# Shaping a nanobody against an antibiotic biosynthesis monooxygenase

The target was a protein from Gammaproteobacteria annotated as an antibiotic biosynthesis monooxygenase, possibly a single domain of it. Its binding site combined a helical face with neighboring beta strands, offering both hydrophobic and polar side chains.

Target sequence: MIYVTAELQIKPEVDLIQAKQQIQTFCSDMESEVGCVQATATYDVEDERRVILWERYQDQAAIEAHFAMPHTQAFIALGLTELVKATNSRF

The binder was a nanobody of 119 residues, with the usual binding loops CDR1, CDR2 and CDR3.

Starting sequence: QVQLVESGGGLVQAGGSLRLSCAASGIISSIFYMGWYRQAPGKERELVAGIVLSSGATYYADSVKGRFTISRDNAKNTVYLQMNSLKPEDTAVYYCAAMRFYSYSYDYWGQGTQVTVSS

Structure prediction before any mutation:
């Protein structure tokens, strides 16, 4: 089991309500993947444009498959966010 | 710091073929996904094909499925786009792009190579 936090910044020119809706849809699509156990978006209480995606994958192969999925590439193409920091961890 | 250099663009008649190359250099150990975008005049960039470097898993846009093939040569740190049965609507600047694990954005971009398909 691999745990990932992906901290993203919603770009200032992007509509916040639309961005949150697209991120929620993306998380739902992620949880439809065979190897994705969890995909949850949370927002910084002091800056709603800073989002953390809480992700859990069965293994590294599941992470690699996730990035080849059409829904993942469609989300990236929307250009809503930039990476702040990502961390993967395990027990 | 990663640099991406595209090559292989040019002018070709409809129905013809081209093979694009993208050579990666620099600190490439963190790159796990590479892809090809294209941008035609007056249009937005669109993802054409992508590949996970370690597993070889691929993505193709519907408009190119069955005509384009992405592949990799990890020993040369290079990805290729074989473009067959080219159509005038494939005319665009083709950009190589690379993504680090978990970034959800392409961190590195090449300068682009022009592909022109004449009728």
């Amino acid at each position: 089991m691999i745990y990932v936090t992906a901290e993203l910044q919603i770009k200032p020119e992007v509509d916040l309500i639309q961005a949150k809706q697209q991120i929620q849809t993306f998380c739902s699509d992620m949880e439809s993947e065979v190897g994705c156990v969890q995909a949850t978006a949370t927002y910084d209480v002091e800056d709603e444009r800073r989002v953390i995606l809480w992700e859990r994958y069965q293994d590294q192969a599941a992470i690699e498959a996730h990035f080849a999925m059409p829904h993942t590439q469609a989300f990236i193409a929307l250009g809503l966010t930039e990476l702040v920091k990502a961390t993967n961890s395990r027990f | 710091q990663v640099q991406l250099v595209e090559s292989g663009g040019g002018l070709v008649q409809a129905g013809g073929s081209l093979r694009l190359s993208c050579a990666a250099s620099g600190i490439i150990s963190s790159i796990f996904y590479m892809g090809w975008y294209r941008q035609a005049p007056g249009k937005e960039r669109e993802l054409v094909a992508g590949i996970v470097l370690s597993s070889g898993a691929t993505y193709y846009a519907d408009s190119v499925k069955g005509r384009f093939t992405i592949s990799r040569d990890n020993a040369k740190n290079t990805v290729y786009l074989q473009m067959n049965s080219l159509k005038p609507e494939d005319t665009a600047v083709y950009y190589c792009a690379a993504m680090r694990f978990y970034s959800y954005s392409y961190d590195y971009w090449g300068q682009g190579t022009q592909v022109t398909v004449s009728s």

Residues are numbered sequentially along each chain, with no antibody numbering scheme. All structures and outcomes here were computed by a predictive model, and real binding may differ. Every substitution was made in the nanobody, and each design was compared with its parent sequence, the best one up to that point.

## The loops around the helical face

The first design changed tyrosine 33 to phenylalanine in CDR1, alanine 57 to valine in CDR2 and phenylalanine 101 to proline in CDR3. It was predicted to bind much more tightly and became the parent sequence. Phe33 kept the old ring's contact with the target's Gln73 and added Ala68, while Val57 and Pro101, like their predecessors, only grazed the target. The nanobody's Ser55 also gained a hydrogen bond to the target's Glu64, and its Tyr59 reached Ala68. Proline may have stiffened CDR3, but no single substitution could be credited.

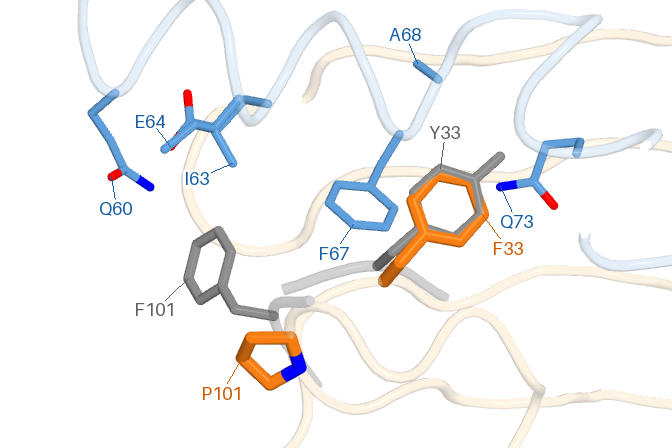
Tyrosine 33 to phenylalanine and phenylalanine 101 to proline, with old side chains in gray, new ones in orange and target residues, including Phe67, Ala68 and Gln73, in blue. Throughout, dashed lines are the polar contacts of just the one model drawn; the discussion ignores those that don't recur across predictions.

Changing phenylalanine 32 to glycine in CDR1 was expected to reduce affinity. The ring had rested against the target's Glu64 and Phe67, whereas glycine made no lasting contact, and the neighboring Phe33 lost the target's Ala68. Lost packing or a more flexible loop could have been responsible.

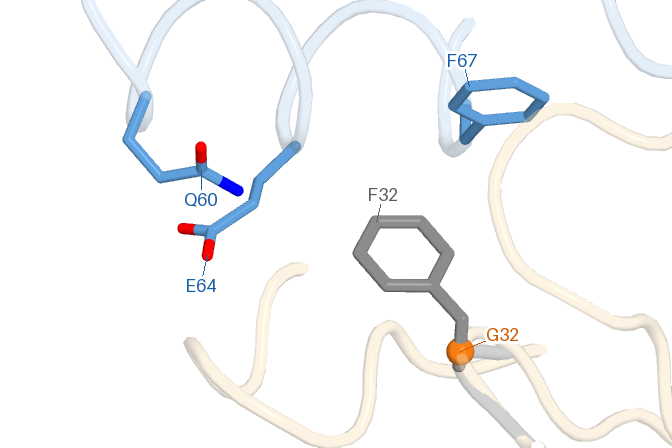
Phenylalanine 32 to glycine, near the target's Gln60, Glu64 and Phe67.

With threonine 58 changed to leucine in CDR2, the nanobody was predicted to bind more weakly. Both side chains only brushed the target's Ala68, so the larger hydrophobic group gained nothing. The nanobody's Phe33 again lost Ala68, but the contacts offered no clear explanation.

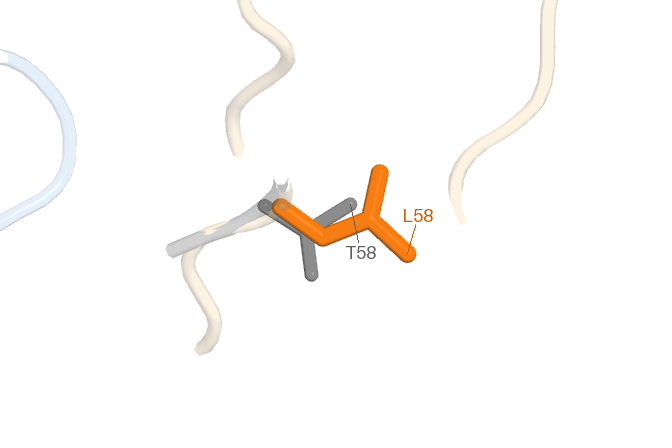
Threonine 58 to leucine, with no target residue close enough to draw.

## CDR3 and the loops beside it

Three CDR3 substitutions came together next: arginine 100 to phenylalanine, tyrosine 102 to asparagine and tyrosine 104 to valine. This design was predicted to bind far worse, and the model could not place it reliably on the target. In the parent, Arg100 had only skimmed the target's Leu83, while Tyr102 had lain against Val4, Ile63, Phe67, Ala86 and Asn88.

The nanobody's Tyr104 had occupied a pocket lined by the target's Leu8, Phe26, Leu53, Phe67, Thr72, Phe75 and Ile76, with hydrogen bonds to Glu55 and His66. Valine has neither the reach nor the hydroxyl for that role, although the accompanying substitutions left the cause open.

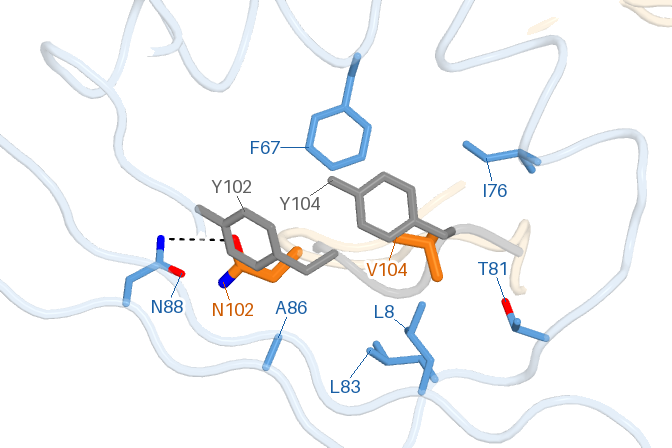
Tyrosine 104 to valine and tyrosine 102 to asparagine, with target residues including Leu8, Phe67, Ile76 and Ala86.

Changing phenylalanine 32 to serine left predicted binding about the same. Like glycine, serine gave up the contacts with the target's Glu64 and Phe67, but this time the nanobody's Phe33 picked up Phe67. That may have compensated, and it suggested that the ring at position 32 was dispensable.

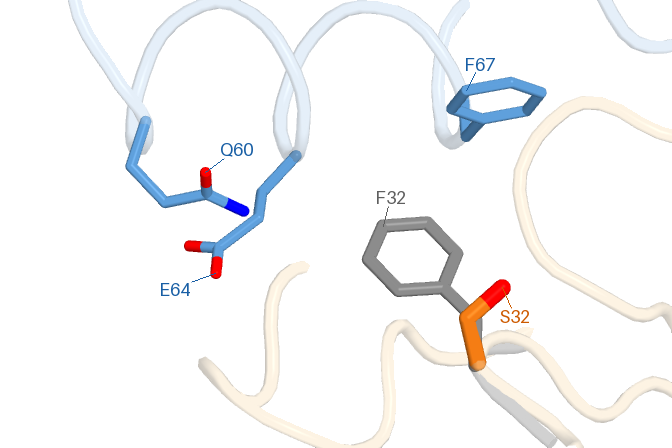
Phenylalanine 32 to serine, beside the target's Gln60, Glu64 and Phe67.

In CDR2, threonine 58 to phenylalanine made little difference by the score. The ring, like threonine, stayed at the fringe of the target's Ala68. Since phenylalanine was tolerated, bulk alone was unlikely to explain the leucine result.

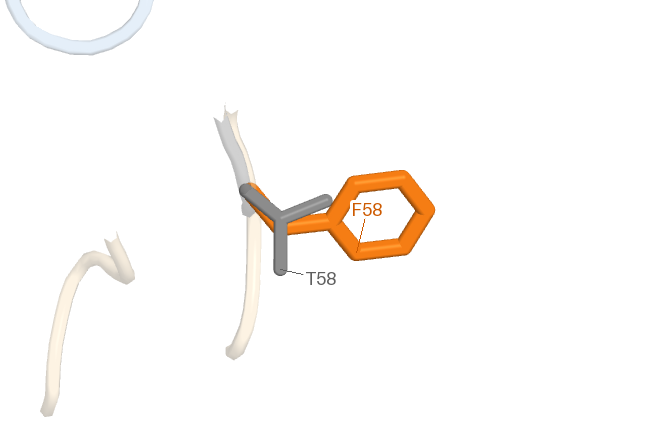
Threonine 58 to phenylalanine, with no target residue near enough to show.

Another design combined phenylalanine 33 to proline in CDR1 with serine 103 to asparagine and tyrosine 104 to asparagine in CDR3. It was far inferior by the score and had no dependable binding arrangement. In the parent, Phe33 had contacted the target's Ala68 and Gln73, and Ser103 had met Leu83. Proline could have distorted CDR1, and a small amide at position 104 would probably have left much of the hydrophobic pocket empty.

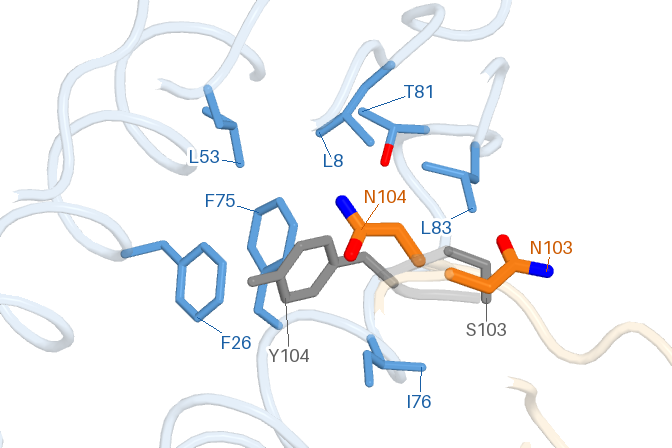
Tyrosine 104 to asparagine and serine 103 to asparagine, with target residues including Leu8, Phe26, Leu53 and Leu83.

Threonine 58 to phenylalanine, tyrosine 104 to phenylalanine and tyrosine 106 to threonine were together expected to hurt greatly. The modelled complex became uncertain. Phe58 had been neutral alone, which pointed toward the CDR3 substitutions. Phe104 lacked the hydroxyl for the target's Glu55 and His66, and Thr106 replaced a residue that had hydrogen-bonded to Gln73 and leaned on Ile76. Either loss could have mattered.

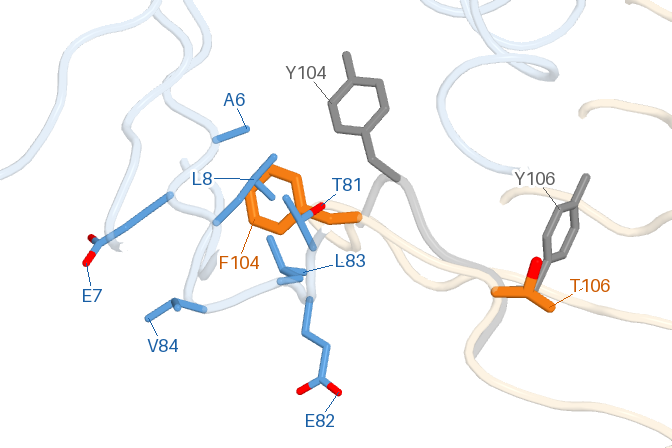
Tyrosine 104 to phenylalanine and tyrosine 106 to threonine, overlaid on the parent's pose near target residues including Ala6, Leu8 and Leu83.

On its own, serine 103 to asparagine left predicted affinity essentially unchanged. Asparagine preserved the contact with the target's Leu83, though the nanobody's Tyr102 lost Phe67. This tolerance suggested that the earlier design containing Asn103 had suffered from its substitutions at position 33 or 104.

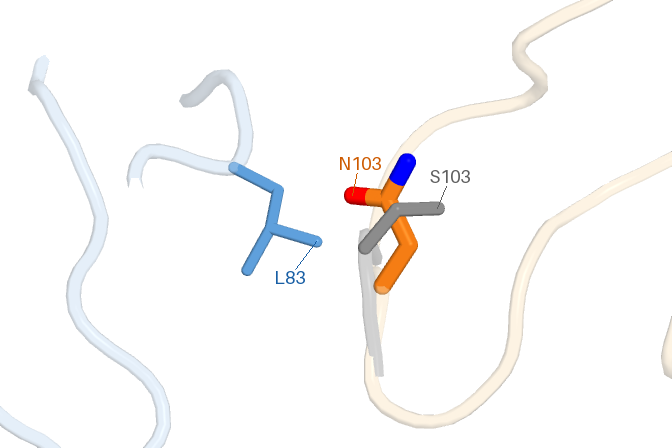
Serine 103 to asparagine, next to the target's Leu83.

## The pocket and its surroundings

Threonine 58 to serine, back in CDR2, was expected neither to help nor to hurt. Serine remained in marginal contact with the target's Ala68. The nanobody's Phe33 lost Ala68, just as it had with Leu58, so that loss was a poor guide to the outcome.

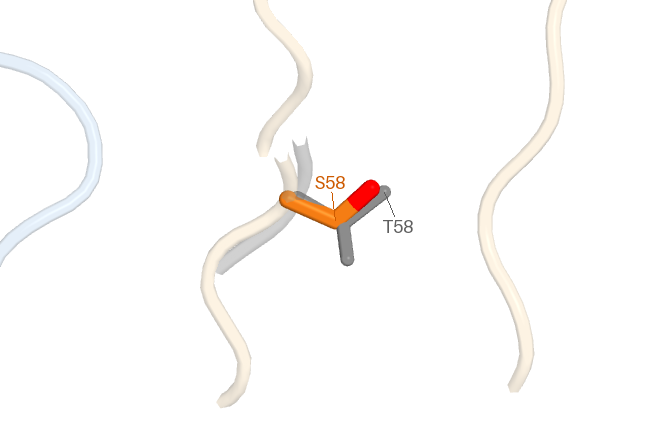
Threonine 58 to serine, with no target residue within drawing range.

When tyrosine 104 was changed to lysine alone, the design was predicted to bind much more weakly. No trustworthy pose remained. Lysine might in principle pair with the target's Glu55, but it would bring a charge among the hydrophobic Leu8, Phe26 and Leu53 without a flat ring to fill the space. Here the predicted loss could be assigned to position 104 itself.

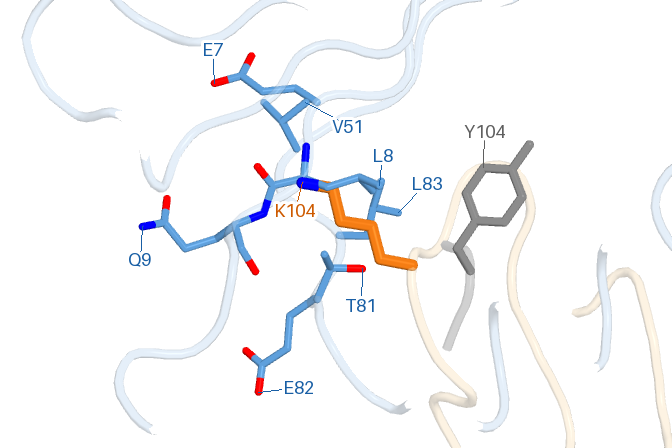
Tyrosine 104 to lysine, overlaid on the parent's pose near target residues including Glu7, Leu8 and Leu83.

In CDR1, phenylalanine 32 to tyrosine was expected to reduce affinity sharply. The new ring kept the target's Phe67 but lost Glu64. Elsewhere, the nanobody's Ser55 packed against Glu64, Phe33 lost Ala68 and Tyr104 lost Thr72. The added hydroxyl may have been hard to accommodate on a full-sized ring, shifting the fit, though these modest changes did not fully explain so large an effect.

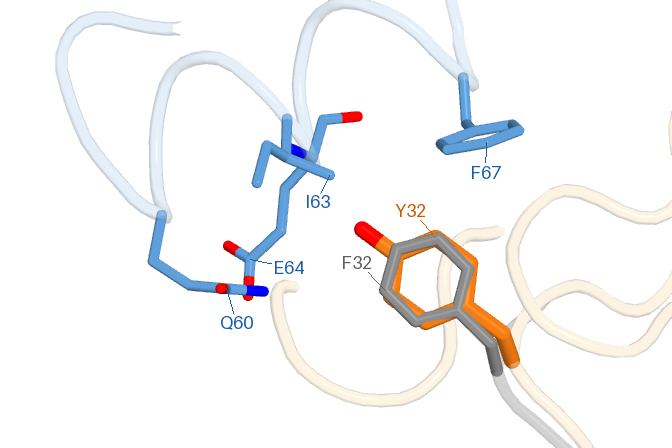
Phenylalanine 32 to tyrosine, beside the target's Gln60, Ile63, Glu64 and Phe67.

A design with serine 103 to isoleucine, tyrosine 104 to histidine and serine 105 to isoleucine was predicted to bind far worse. Its position on the target was unresolved. The parent's serines had sat near the target's Leu83, on either side of the pocket-filling tyrosine. Histidine is aromatic but shorter and more polar, and the branched isoleucines may also have strained CDR3.

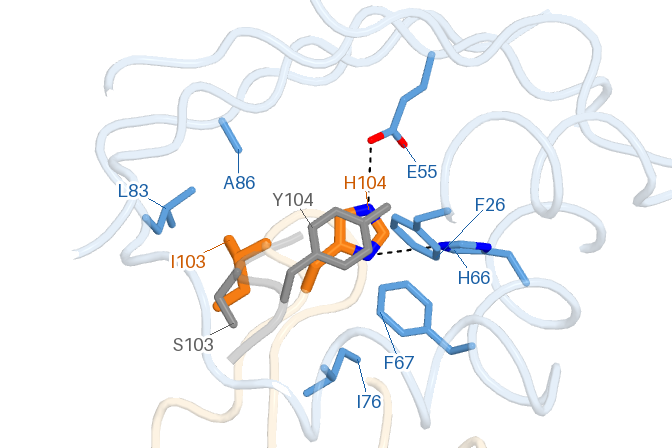
Tyrosine 104 to histidine and serine 103 to isoleucine, with target residues including Phe26, Glu55, His66 and Leu83.

Changing phenylalanine 33 to tyrosine, tyrosine 59 to arginine and tyrosine 104 to glutamine gave a design that was greatly inferior by the score. The model found no convincing complex. Tyr33 restored the starting residue, while Arg59 replaced a CDR2 ring that had covered the target's Ala68 and Pro70. Gln104 could offer hydrogen bonds but little hydrophobic surface, a plausible though unisolated cause.

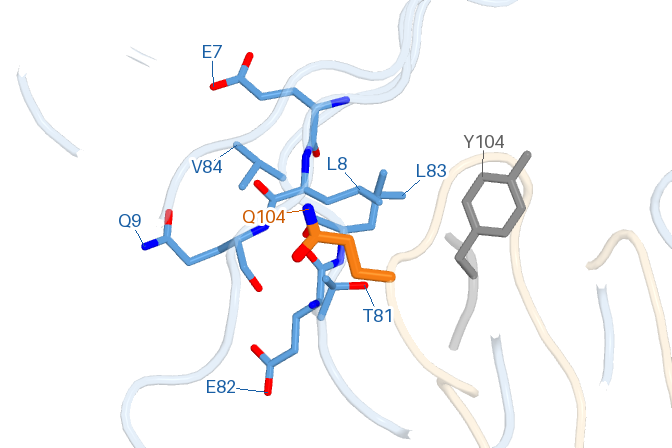
Tyrosine 104 to glutamine, overlaid on the parent's pose near target residues including Leu8, Gln9 and Leu83.

Serine 105 to phenylalanine had no appreciable effect on predicted binding. The serine had lightly touched the target's Ile76, Thr81 and Leu83, and the ring settled against Glu82. There was apparently room for bulk at this point in CDR3, but no reward for it.

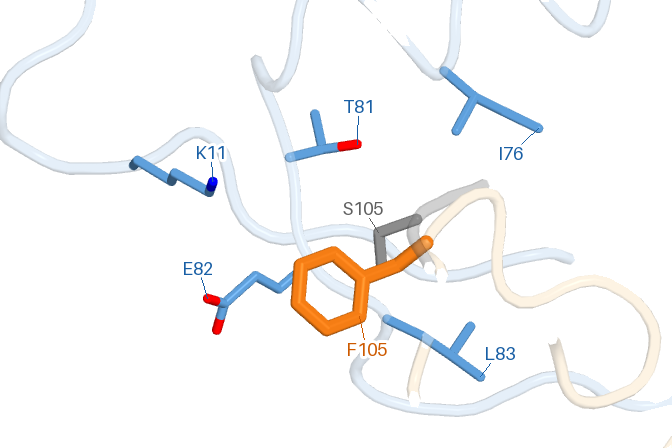
Serine 105 to phenylalanine, with target residues including Ile76, Thr81, Glu82 and Leu83.

The combination of serine 54 to glutamate, proline 101 to valine and tyrosine 104 to phenylalanine was expected to hurt severely. It too lacked a reliable pose. In CDR2, Ser54 had hydrogen-bonded to the target's Glu64, which a glutamate would probably repel. Valine removed proline's backbone constraint, and Phe104 again lacked the hydroxyl. Because phenylalanine at 104 was never tested alone, the hydroxyl's importance remained an inference.

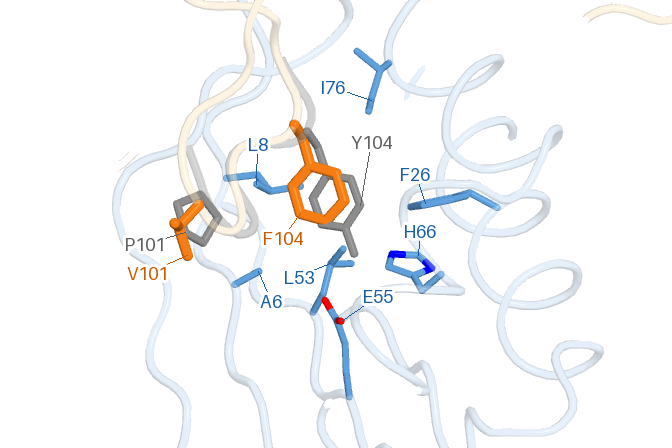
Tyrosine 104 to phenylalanine and proline 101 to valine, with target residues including Leu8, Phe26, Glu55 and His66.

## CDR3 along the strands

Tyrosine 102 to asparagine, made by itself, was expected to enhance affinity, and this design became the parent sequence. The tyrosine had spanned the target's Val4, Ile63, Phe67, Ala86 and Asn88, whereas asparagine retained only Ala86. Contacts alone did not explain the gain, though asparagine may have suited the turn of the loop better. The result also suggested that Asn102 had not been the problem when combined with Phe100 and Val104.

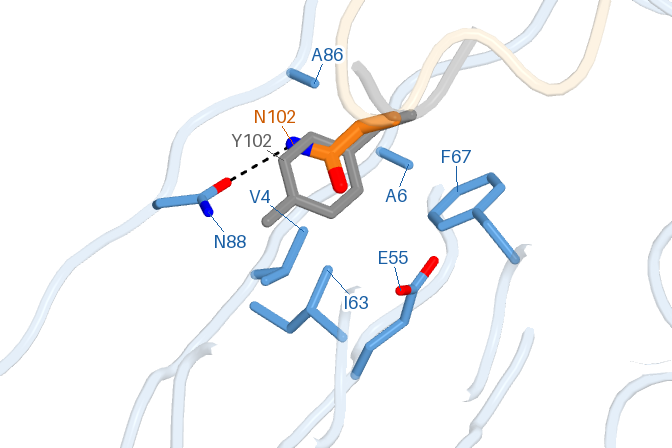
Tyrosine 102 to asparagine, with target residues including Val4, Ile63, Phe67, Ala86 and Asn88.

From this parent, phenylalanine 33 to arginine, threonine 58 to asparagine and tyrosine 104 to leucine produced a design predicted to bind much more weakly. Its docking was uncertain. Arginine replaced the ring beside the target's Gln73, while position 58 had been peripheral. Leucine matched the pocket's hydrophobic lining but could not hydrogen-bond to the target's Glu55 or His66, so greasiness alone may have been insufficient.

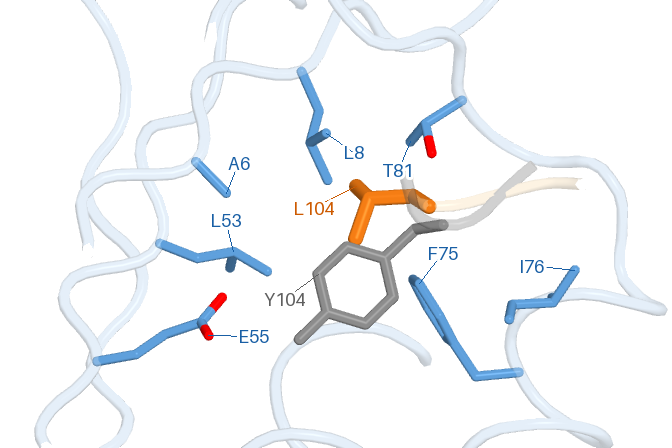
Tyrosine 104 to leucine, overlaid on the parent's pose near target residues including Leu8, Leu53, Glu55 and Phe75.

Changing asparagine 102 to threonine was predicted to make binding worse. Threonine traded the target's Ala86 for Val4 and Phe67, and the nanobody's Tyr104 gained Ala6. As with tyrosine at this position, wider contact did not mean a better prediction, which was consistent with a preference set by loop shape.

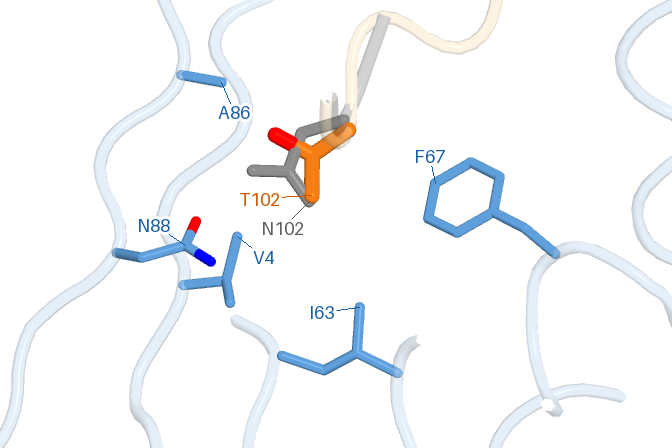
Asparagine 102 to threonine, near the target's Val4, Ile63, Phe67, Ala86 and Asn88.

## The interface as a whole

The best design carried Phe33, Val57 and Pro101 from the first set of substitutions, plus Asn102. It was predicted to bind far better than the starting nanobody, and its interface was modelled with confidence.

Final sequence: QVQLVESGGGLVQAGGSLRLSCAASGIISSIFFMGWYRQAPGKERELVAGIVLSSGVTYYADSVKGRFTISRDNAKNTVYLQMNSLKPEDTAVYYCAAMRPNSYSYDYWGQGTQVTVSS

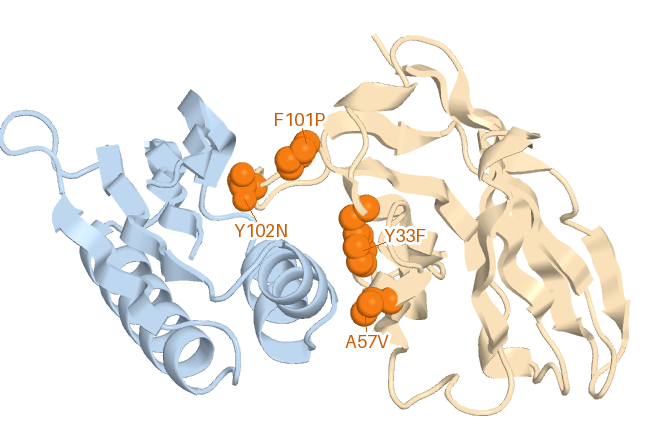
The whole final complex, with the target in pale blue, the nanobody in pale orange and the side chains that differ from the start as orange spheres.

Above all, the predictions favored tyrosine at nanobody position 104, with its ring in the target's hydrophobic pocket and its hydroxyl near Glu55 and His66. Every design that replaced it fared far worse, although only lysine was tested alone. Nearby, they favored asparagine over tyrosine or threonine at 102, while 103 accepted serine or asparagine and 105 accepted serine or phenylalanine.

On the helical face, the favored nanobody offered the small hydroxyl side chains of Ser54 and Ser55 to the target's Glu64. Its Phe33, Tyr59, Tyr106 and framework Leu47 gathered around the target's Gln73, and its Met99 lay against Phe67 and Ile76. None of these was varied alone, so their individual worth remained uncertain.

The predictions supported keeping Phe33, Val57 and Pro101 as a group, with phenylalanine or serine at 32 and threonine, serine or phenylalanine at 58. They argued against glycine and especially tyrosine at 32, leucine at 58 and, most consistently, giving up the tyrosine in the pocket.